Engineer: How does a small binder cover a patch of hydrophobic side chains while satisfying the charges around it? That is the problem posed by this DUF1795 domain-containing protein from Alphaproteobacteria.

The target sequence: MADDAVYDVNEGTLPLDVPGTWEDQTIHVLRLPGDGRATASLVITREILPVGMEVGGYMQSEIVRLQATLPGFELHGRVPVAWVDVTGEALLTRWQSSEGQMDQILTCRRTHGRRLLIFTATHPTPFPTPAYDALMAAIAGFVPRERLAPEATAR

The starting minibinder: FKGDAAFWALYSVALMRVHRLAESLGLRPLEVEEEEGEDEIVRTYLFRDRRSGEYYRVEVTIRRDGDEVHLSIDVERRKSPR

Co-folded model of the target and the binder:
């Protein structure tokens, strides 16, 4: 069964017994306090993977869009992300804001069906190693909730 | 005050979301304007929906106010570009 009958928030679960399919457009913003003037942030967003597209293709299209959108965008590296159930890839990027260079870690993964979670960690350049390690560990620690499909093999 | 990455994180994420959504809906970008103040950026898009012939004005505002960062996205459908 789909998870459409309820909606979970940190504080609890909201029943959604209303006709139609609800789309969750929540953006999560978390800050990692630093010991200086800058802090890291983690932004989590949701998208739908187009039919027939793999996550790698989606990420490639995002690189092209980032190059076209963010001033001075540079791709500095690709690193593996070892989730419990799948291995993915994070992009290490840099771009030029009006207040200075920004470093970002960008990655995404499927959760259920064609649903994607996109993780964007950001810090003014340079990304401090302790914050980088903490954010990479947090992202790699994500575990999707288990869902019951109409048949046991349809997960 | 200006060392908080959340402002620029939301800027980058919001812009990417608008561009991806416009692409998925087949909206053609016509104009993009951006105004940046000390504590605020307003980015305005004008899109055309080729199927209906209508226009969409999308205004993204990222603003900081003390310890808070605010994001708003306003969408207006119009029959003419202005």
């Amino acid at each position: 069964m789909a998870d459409d009958a309820v909606y979970d928030v940190n504080e609890g679960t909201l029943p959604l017994d209303v006709p139609g399919t609800w789309e969750d457009q929540t953006i999560h913003v978390l800050r990692l306090p630093g010991d200086g003037r800058a802090t890291a942030s983690l932004v989590i967003t949701r998208e739908i993977l187009p039919v027939g597209m793999e996550v790698g293709g989606y990420m490639q299209s995002e690189i092209v869009r980032l190059q076209a959108t963010l001033p001075g965008f540079e791709l500095h590296g690709r690193v593996p992300v070892a989730w419990v159930d799948v291995t993915g890839e994070a992009l290490l990027t840099r771009w030029q804001s009006s207040e200075g260079q920004m470093d970002q870690i960008l990655t995404c993964r499927r959760t259920h069906g064609r649903r994607l979670l996109i993780f964007t960690a950001t810090h003014p350049t340079p990304f401090p190693t302790p914050a980088y390690d903490a954010l990479m560990a947090a992202i790699a620690g994500f575990v999707p909730r288990e869902r019951l499909a109409p048949e046991a093999t349809a997960r | 005050f200006k060392g908080d990455a959340a402002f620029w994180a939301l800027y980058s994420v919001a812009l990417m979301r608008v561009h991806r959504l416009a692409e998925s809906l087949g909206l053609r970008p016509l104009e993009v304007e951006e105004e940046e103040g000390e504590d605020e950026i307003v980015r305005t898009y004008l899109f055309r929906d080729r199927r209906s012939g209508e226009y969409y004005r999308v205004e993204v505002t990222i603003r900081r106010d003390g310890d808070e960062v605010h994001l708003s996205i306003d969408v207006e459908r119009r029959k003419s570009p202005r």

Analyst: It lays its first helix across the target's strands and a neighbouring helix. All structures and outcomes here are computed, not measured. Changed residues are always the binder's, and their contact partners the target's. The reference is the best design so far.

Engineer: Would Ser12 to Gly and Glu23 to Ile in the helix, with Val69 to Leu in a strand, compromise the binder's hold?

Analyst: Yes, severely, by prediction. Ser12 rests against Leu70 and Trp95 and hydrogen-bonds to Gln104, Glu23 pairs with Arg65, and Val69 grazes Arg31. Glycine cannot supply that hydrogen bond, but the mutant has no reliable pose, so blame is uncertain.

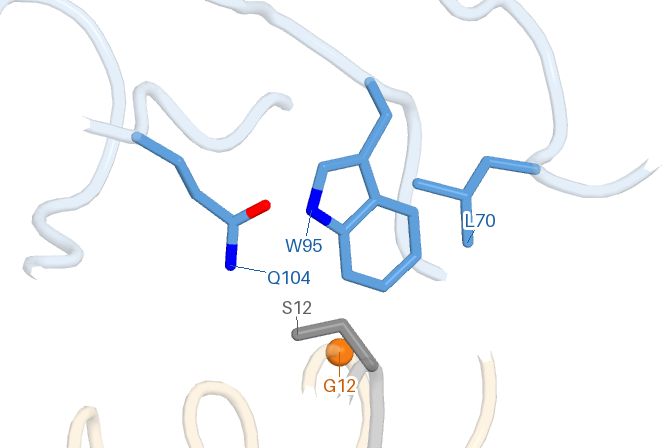
Ser12 to Gly near target Leu70, Trp95 and Gln104, with the old side chain gray, the new residue orange and the target blue. Here and below, any dashes link polar atoms that lie close in one sampled model; the text follows the consensus of the predictions, so the two can differ.

Engineer: Could Arg17 to Asp, in the helix, cost some grip?

Analyst: Yes, the predicted grip loosens sharply. Arg17 hydrogen-bonds to Gln25 and the backbone of Arg46, while the mutant finds no convincing placement. Aspartate probably lacks the reach and brings negative charge near the target's Glu47.

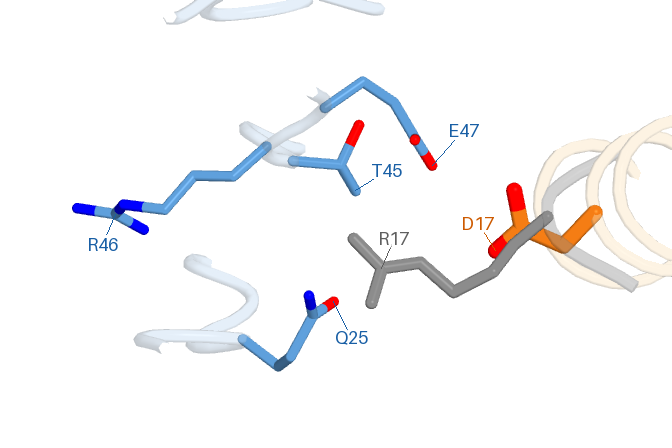
Arg17 to Asp, with target Gln25, Arg46 and Glu47.

Engineer: With Leu10 to His in the helix and Asp67 to Asn in a loop, is binding more or less avid?

Analyst: Much less avid in the model. His10 still lies against Val29, and Asn67 keeps the backbone hydrogen bond to Arg31, so the contacts don't explain it. A polar ring may suit valine poorly, or the lost charge may matter.

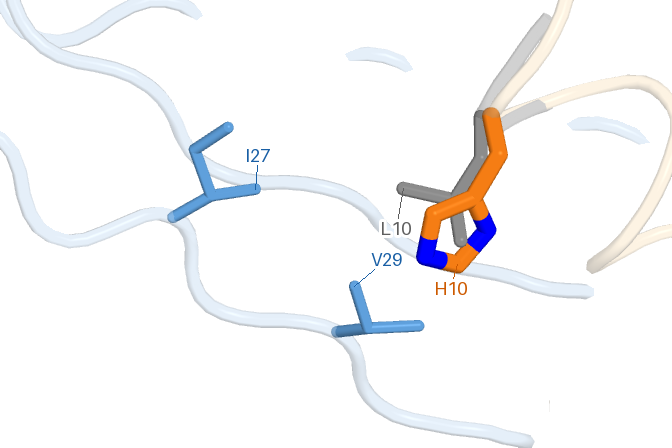
Leu10 to His, with target Ile27 and Val29.

Engineer: I need to match the reference at least. Does Tyr11 to Phe in the helix, with Glu68 to Arg in a strand, clear that bar?

Analyst: No, it is predicted to fall far short. Tyr11 leans on Trp95, which Phe11 only brushes, although binder Arg20 gains packing against Glu62. Position 68 has no lasting contact either way, but its charge reversal could contribute.

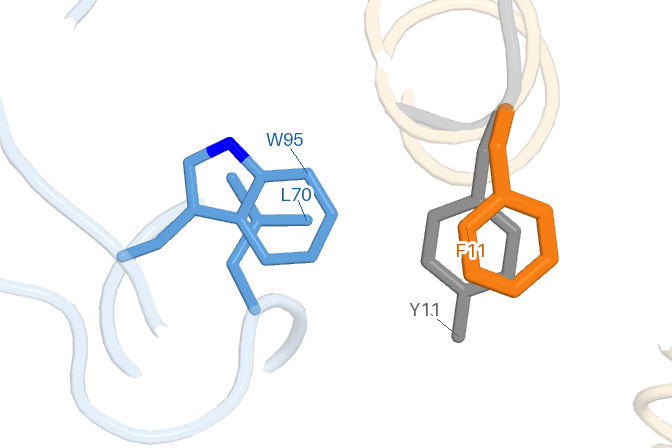
Tyr11 to Phe, with target Leu70 and Trp95.

Engineer: Is binding better after Trp8 to Asn, Arg20 to Gln and Glu23 to Gln, all helical?

Analyst: No, the computed binding is far worse, with no dependable pose. Trp8 nestles among Trp95, Ser97, Glu99 and Met102 and hydrogen-bonds to Glu99. Arg20 and Glu23 form salt bridges with Glu62 and Arg65 respectively. A large ring and both charges disappear together, so their costs are inseparable.

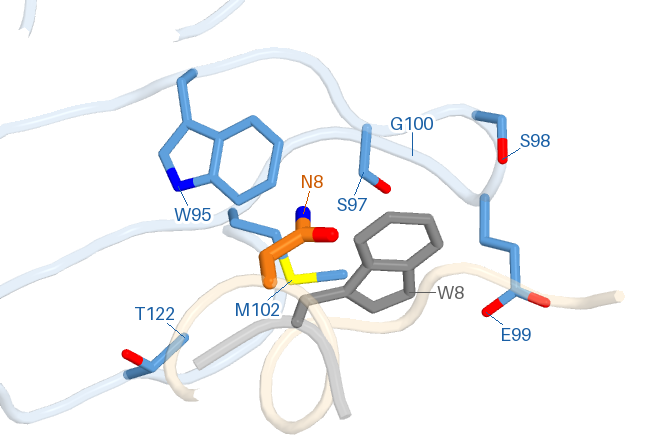
Trp8 to Asn, laid onto the earlier pose, with target Trp95, Ser97, Glu99 and Met102.

Engineer: Rank Val13 to Trp in the helix, plus Arg64 to Met in a strand, against the reference.

Analyst: The reference is predicted to bind more strongly. Val13 sits on Val43 and Thr120, whereas tryptophan, perhaps too bulky, lies on Ile27 and Thr45. Met64 gives up a salt bridge to Glu99, and binder Trp8 loses its hydrogen bond there. A new bridge from binder Arg17 to Glu47 apparently cannot compensate.

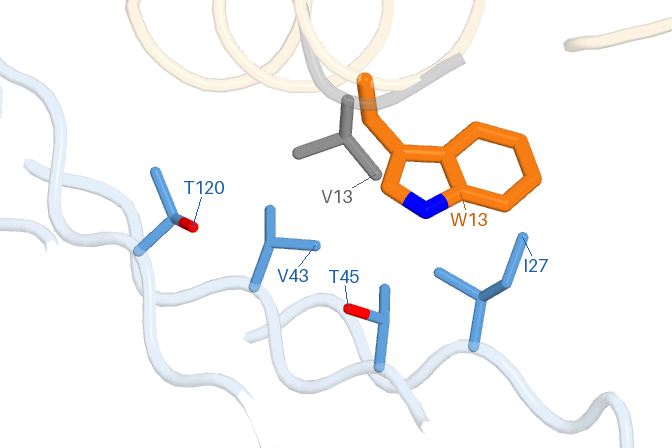
Val13 to Trp, with target Ile27, Val43, Thr45 and Thr120.

Engineer: Would Tyr11 to Val with Val13 to Ala compromise the hold?

Analyst: Very likely, and badly; the model offers no trustworthy pose. Both helix side chains shrink, plausibly leaving gaps where Tyr11 covers Trp95 and Val13 covers Val43 and Thr120.

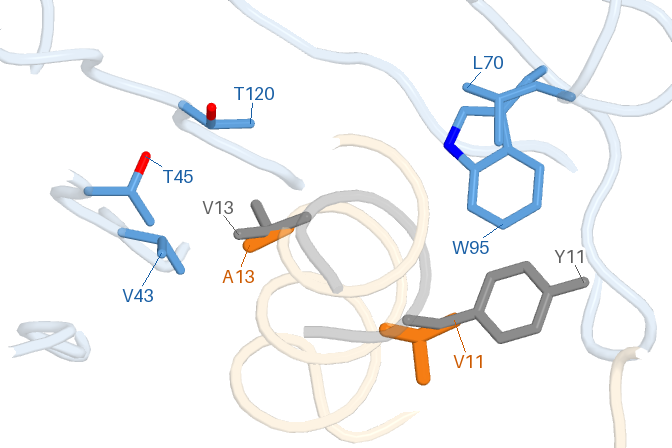
Tyr11 to Val and Val13 to Ala, with target Val43, Trp95 and Thr120.

Engineer: Could Phe1 to Asn at the terminus and Ala9 to Gly in the helix cost grip?

Analyst: No, the predicted grip tightens, and this becomes the reference. Phe1 has no regular partner, while Asn1 brushes Glu99. Ala9 presses on Thr122; Gly9 lightly meets Ser41, Val43, Gln104 and Thr122, and binder Arg17 gains a salt bridge with Glu47. Removing the methyl may let the helix settle closer, though neither change is isolated.

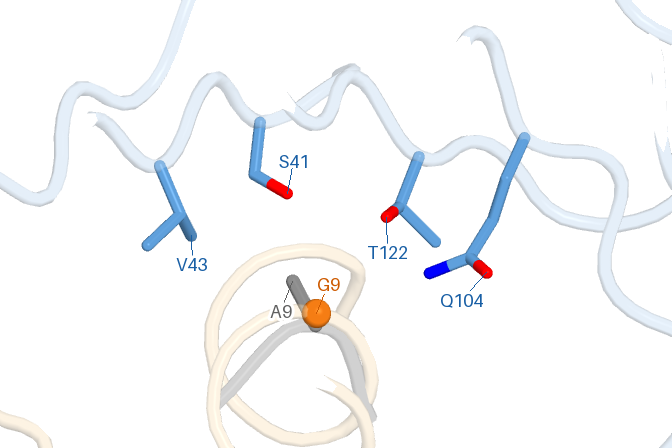
Ala9 to Gly, with target Ser41, Val43, Gln104 and Thr122.

Engineer: Does Ala5 to Met, at the helix's start, bind more or less avidly?

Analyst: About equally, by prediction, so Ala5 stays. Alanine contacts Ala40 and Ser41. Methionine also reaches Thr39, Met102, Thr122 and Pro124, but binder Ser12 comes off Trp95. Extra contacts need not bring a net gain.

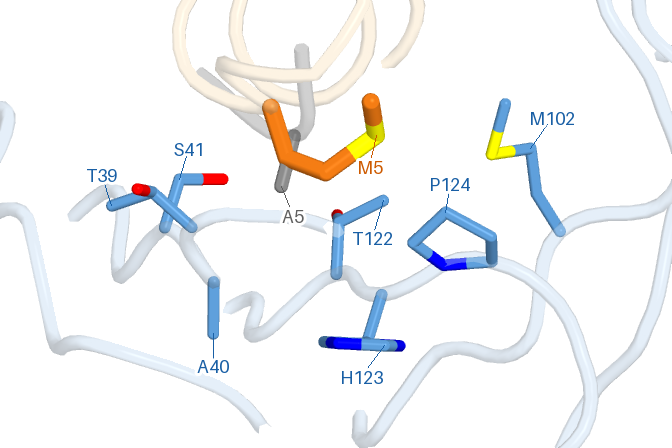
Ala5 to Met, with target Thr39, Ala40, Met102, Thr122 and Pro124.

Engineer: Does the helix mutant with Gly9 to Val, Leu15 to Phe and Met16 to Phe at least match the reference?

Analyst: No, it is expected to fall far below, and its placement is unresolved. Gly9 faces the target's strands, Leu15 meets Thr69, and Met16 fits among Glu62, Arg65, Leu66 and Thr69. Added bulk at any of them could crowd the interface.

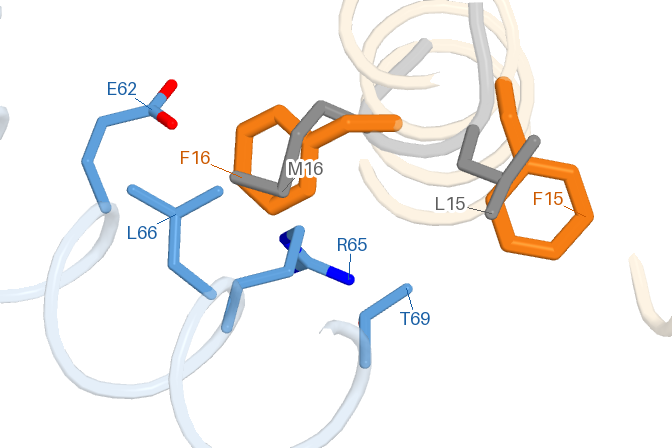
Leu15 to Phe and Met16 to Phe, with target Glu62, Arg65, Leu66 and Thr69.

Engineer: Is binding better after Asn1 to Met, Ala5 to Met and Gly9 to Ala?

Analyst: No, far worse in the prediction. Met1 rests on Glu99, Met5 loses the backbone hydrogen bond to Ser41, and binder Ala6 leaves Arg31. Ala9 keeps glycine's light contacts. Since Met5 alone is neutral, suspicion falls on positions 1 and 9, or on the combination.

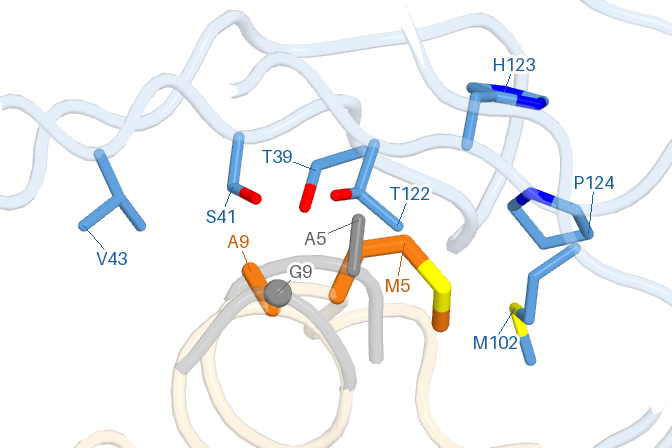
Ala5 to Met and Gly9 to Ala, with target Thr39, Ser41, Val43 and Thr122.

Engineer: Which binds more strongly, Ala5 to Pro or the reference?

Analyst: The mutant appears stronger in the model and becomes the reference. Proline keeps the Ala40 contact and the backbone hydrogen bond to Ser41, adding Thr39, Thr122 and Pro124. Binder Arg17 trades Gln25 for Ile27. Proline suits a helix's first turn, so its rigidity may help where flexible methionine does not.

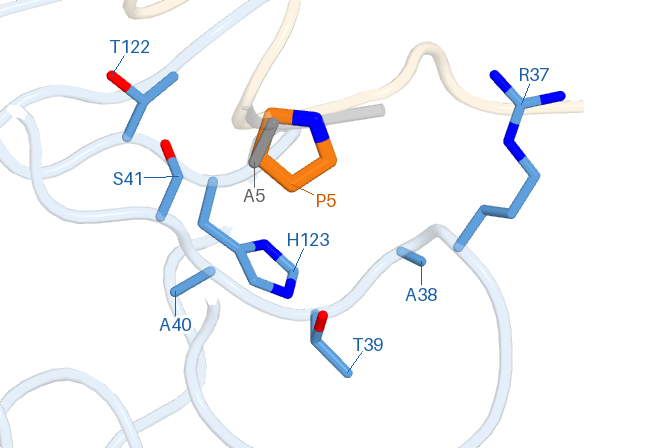
Ala5 to Pro, with target Thr39, Ala40, Ser41 and Thr122.

Engineer: Would Lys2 to Pro, in the opening loop, compromise the hold?

Analyst: Unlikely; the predicted hold stays about the same, and Lys2 remains. Either residue lies against Pro124, suggesting the charge matters little.

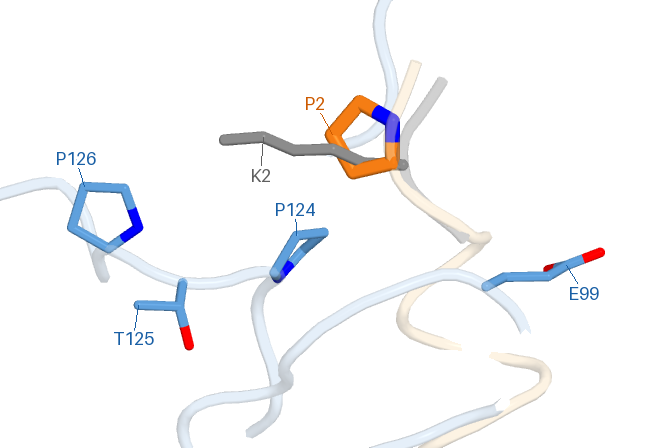
Lys2 to Pro, with target Glu99 and Pro124.

Engineer: Could Ser12 to Thr and Glu23 to Val in the helix, with Gly26 to Asp in a loop, cost grip?

Analyst: No, the modelled grip tightens, making this the reference. Thr12 keeps the Gln104 hydrogen bond and packs against Leu66 and Gln104 instead of Leu70 and Trp95. Binder Tyr11 gains Leu70, and binder Leu15 gains Leu66 and Leu70. Val23 and Asp26 make no lasting contact, so the bridge to Arg65 looks dispensable. Threonine's methyl may improve the hydrophobic fit, but the credit belongs to the set.

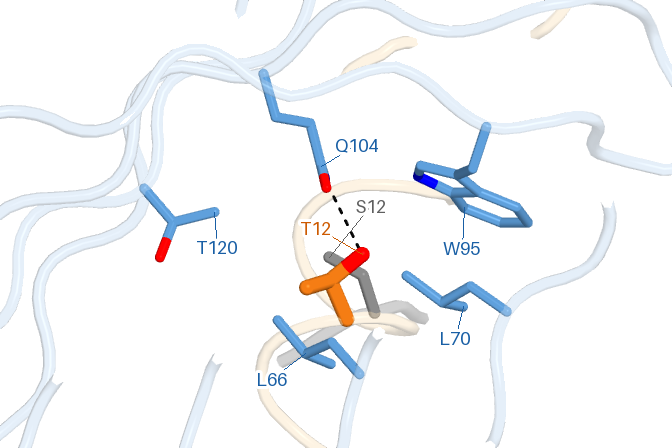
Ser12 to Thr, with target Leu66, Leu70, Trp95 and Gln104.

Engineer: Is Trp8 to Lys in the helix, with Leu71 to Val in a strand, more or less avid?

Analyst: Less avid, as computed. Lys8 keeps tryptophan's neighbours and forms a salt bridge with Glu99, but binder Arg64 loses its own bridge there. Position 71 skims Ile27 either way. A thin chain probably fills this hollow less well than a ring.

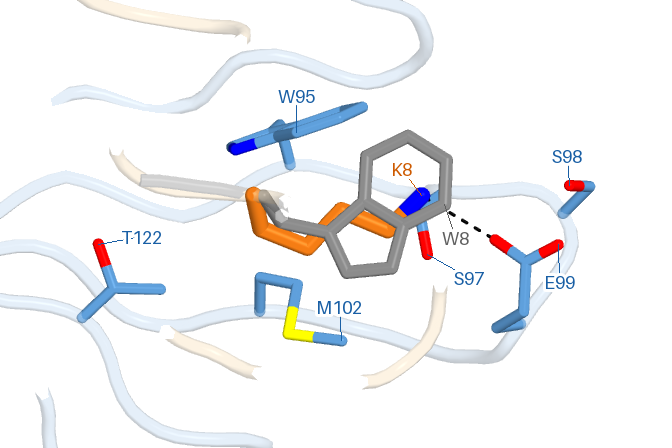
Trp8 to Lys, with target Trp95, Ser97, Glu99 and Met102.

Engineer: Does Asp4 to Glu, just before the helix, with Arg17 to Trp, clear the bar set by the reference?

Analyst: No, it misses widely in the prediction. Glu4 preserves the salt bridge with Arg31. Trp17 only grazes Gln25 and Glu47, losing arginine's Glu47 bridge and hydrogen bond to the Arg46 backbone. That is the likelier cause, given the result with Asp17.

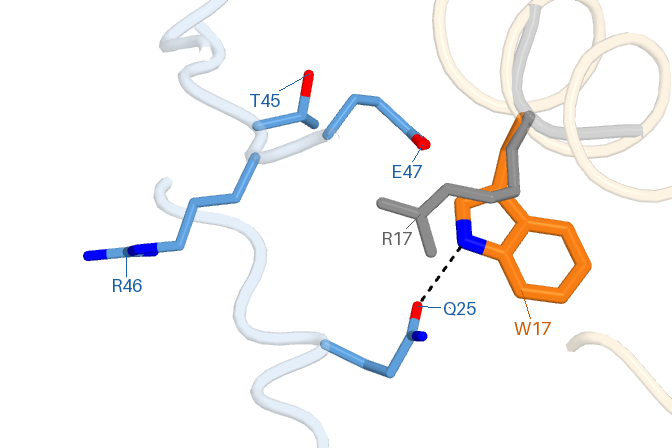
Arg17 to Trp, with target Gln25, Arg46 and Glu47.

Engineer: Which design is best overall?

Analyst: The one carrying Asn1, Pro5, Gly9, Thr12, Val23 and Asp26. It has a confidently modelled interface and is predicted to bind far better than the start.

Its sequence: NKGDPAFWGLYTVALMRVHRLAVSLDLRPLEVEEEEGEDEIVRTYLFRDRRSGEYYRVEVTIRRDGDEVHLSIDVERRKSPR

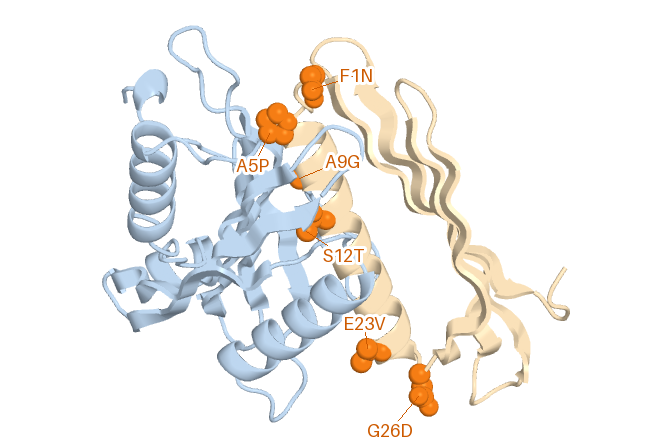
The final complex, with the target pale blue, the binder pale orange and changed side chains as orange spheres.

Engineer: What does this target want from a binder?

Analyst: The predictions favor a closely fitted helix, starting with rigid Pro5 against the target's Thr39 and Ala40. Binder Trp8 and Tyr11 supply rings beside target Trp95, Gly9 stays tiny, and Thr12 offers a hydroxyl to target Gln104. Aliphatic Leu10 and Val13 cover the target's strands, while Leu15 and Met16 meet its helix.

Around that core, binder Arg17, Arg20 and Arg64 pair with target Glu47, Glu62 and Glu99 respectively, and binder Asp4 with target Arg31. The predictions argue against replacing Arg17, removing the rings at 8 and 11, or adding bulk at 9, 13, 15 and 16. Only the Arg17 warning rests on an isolated change; the others come from combined mutants and are less certain.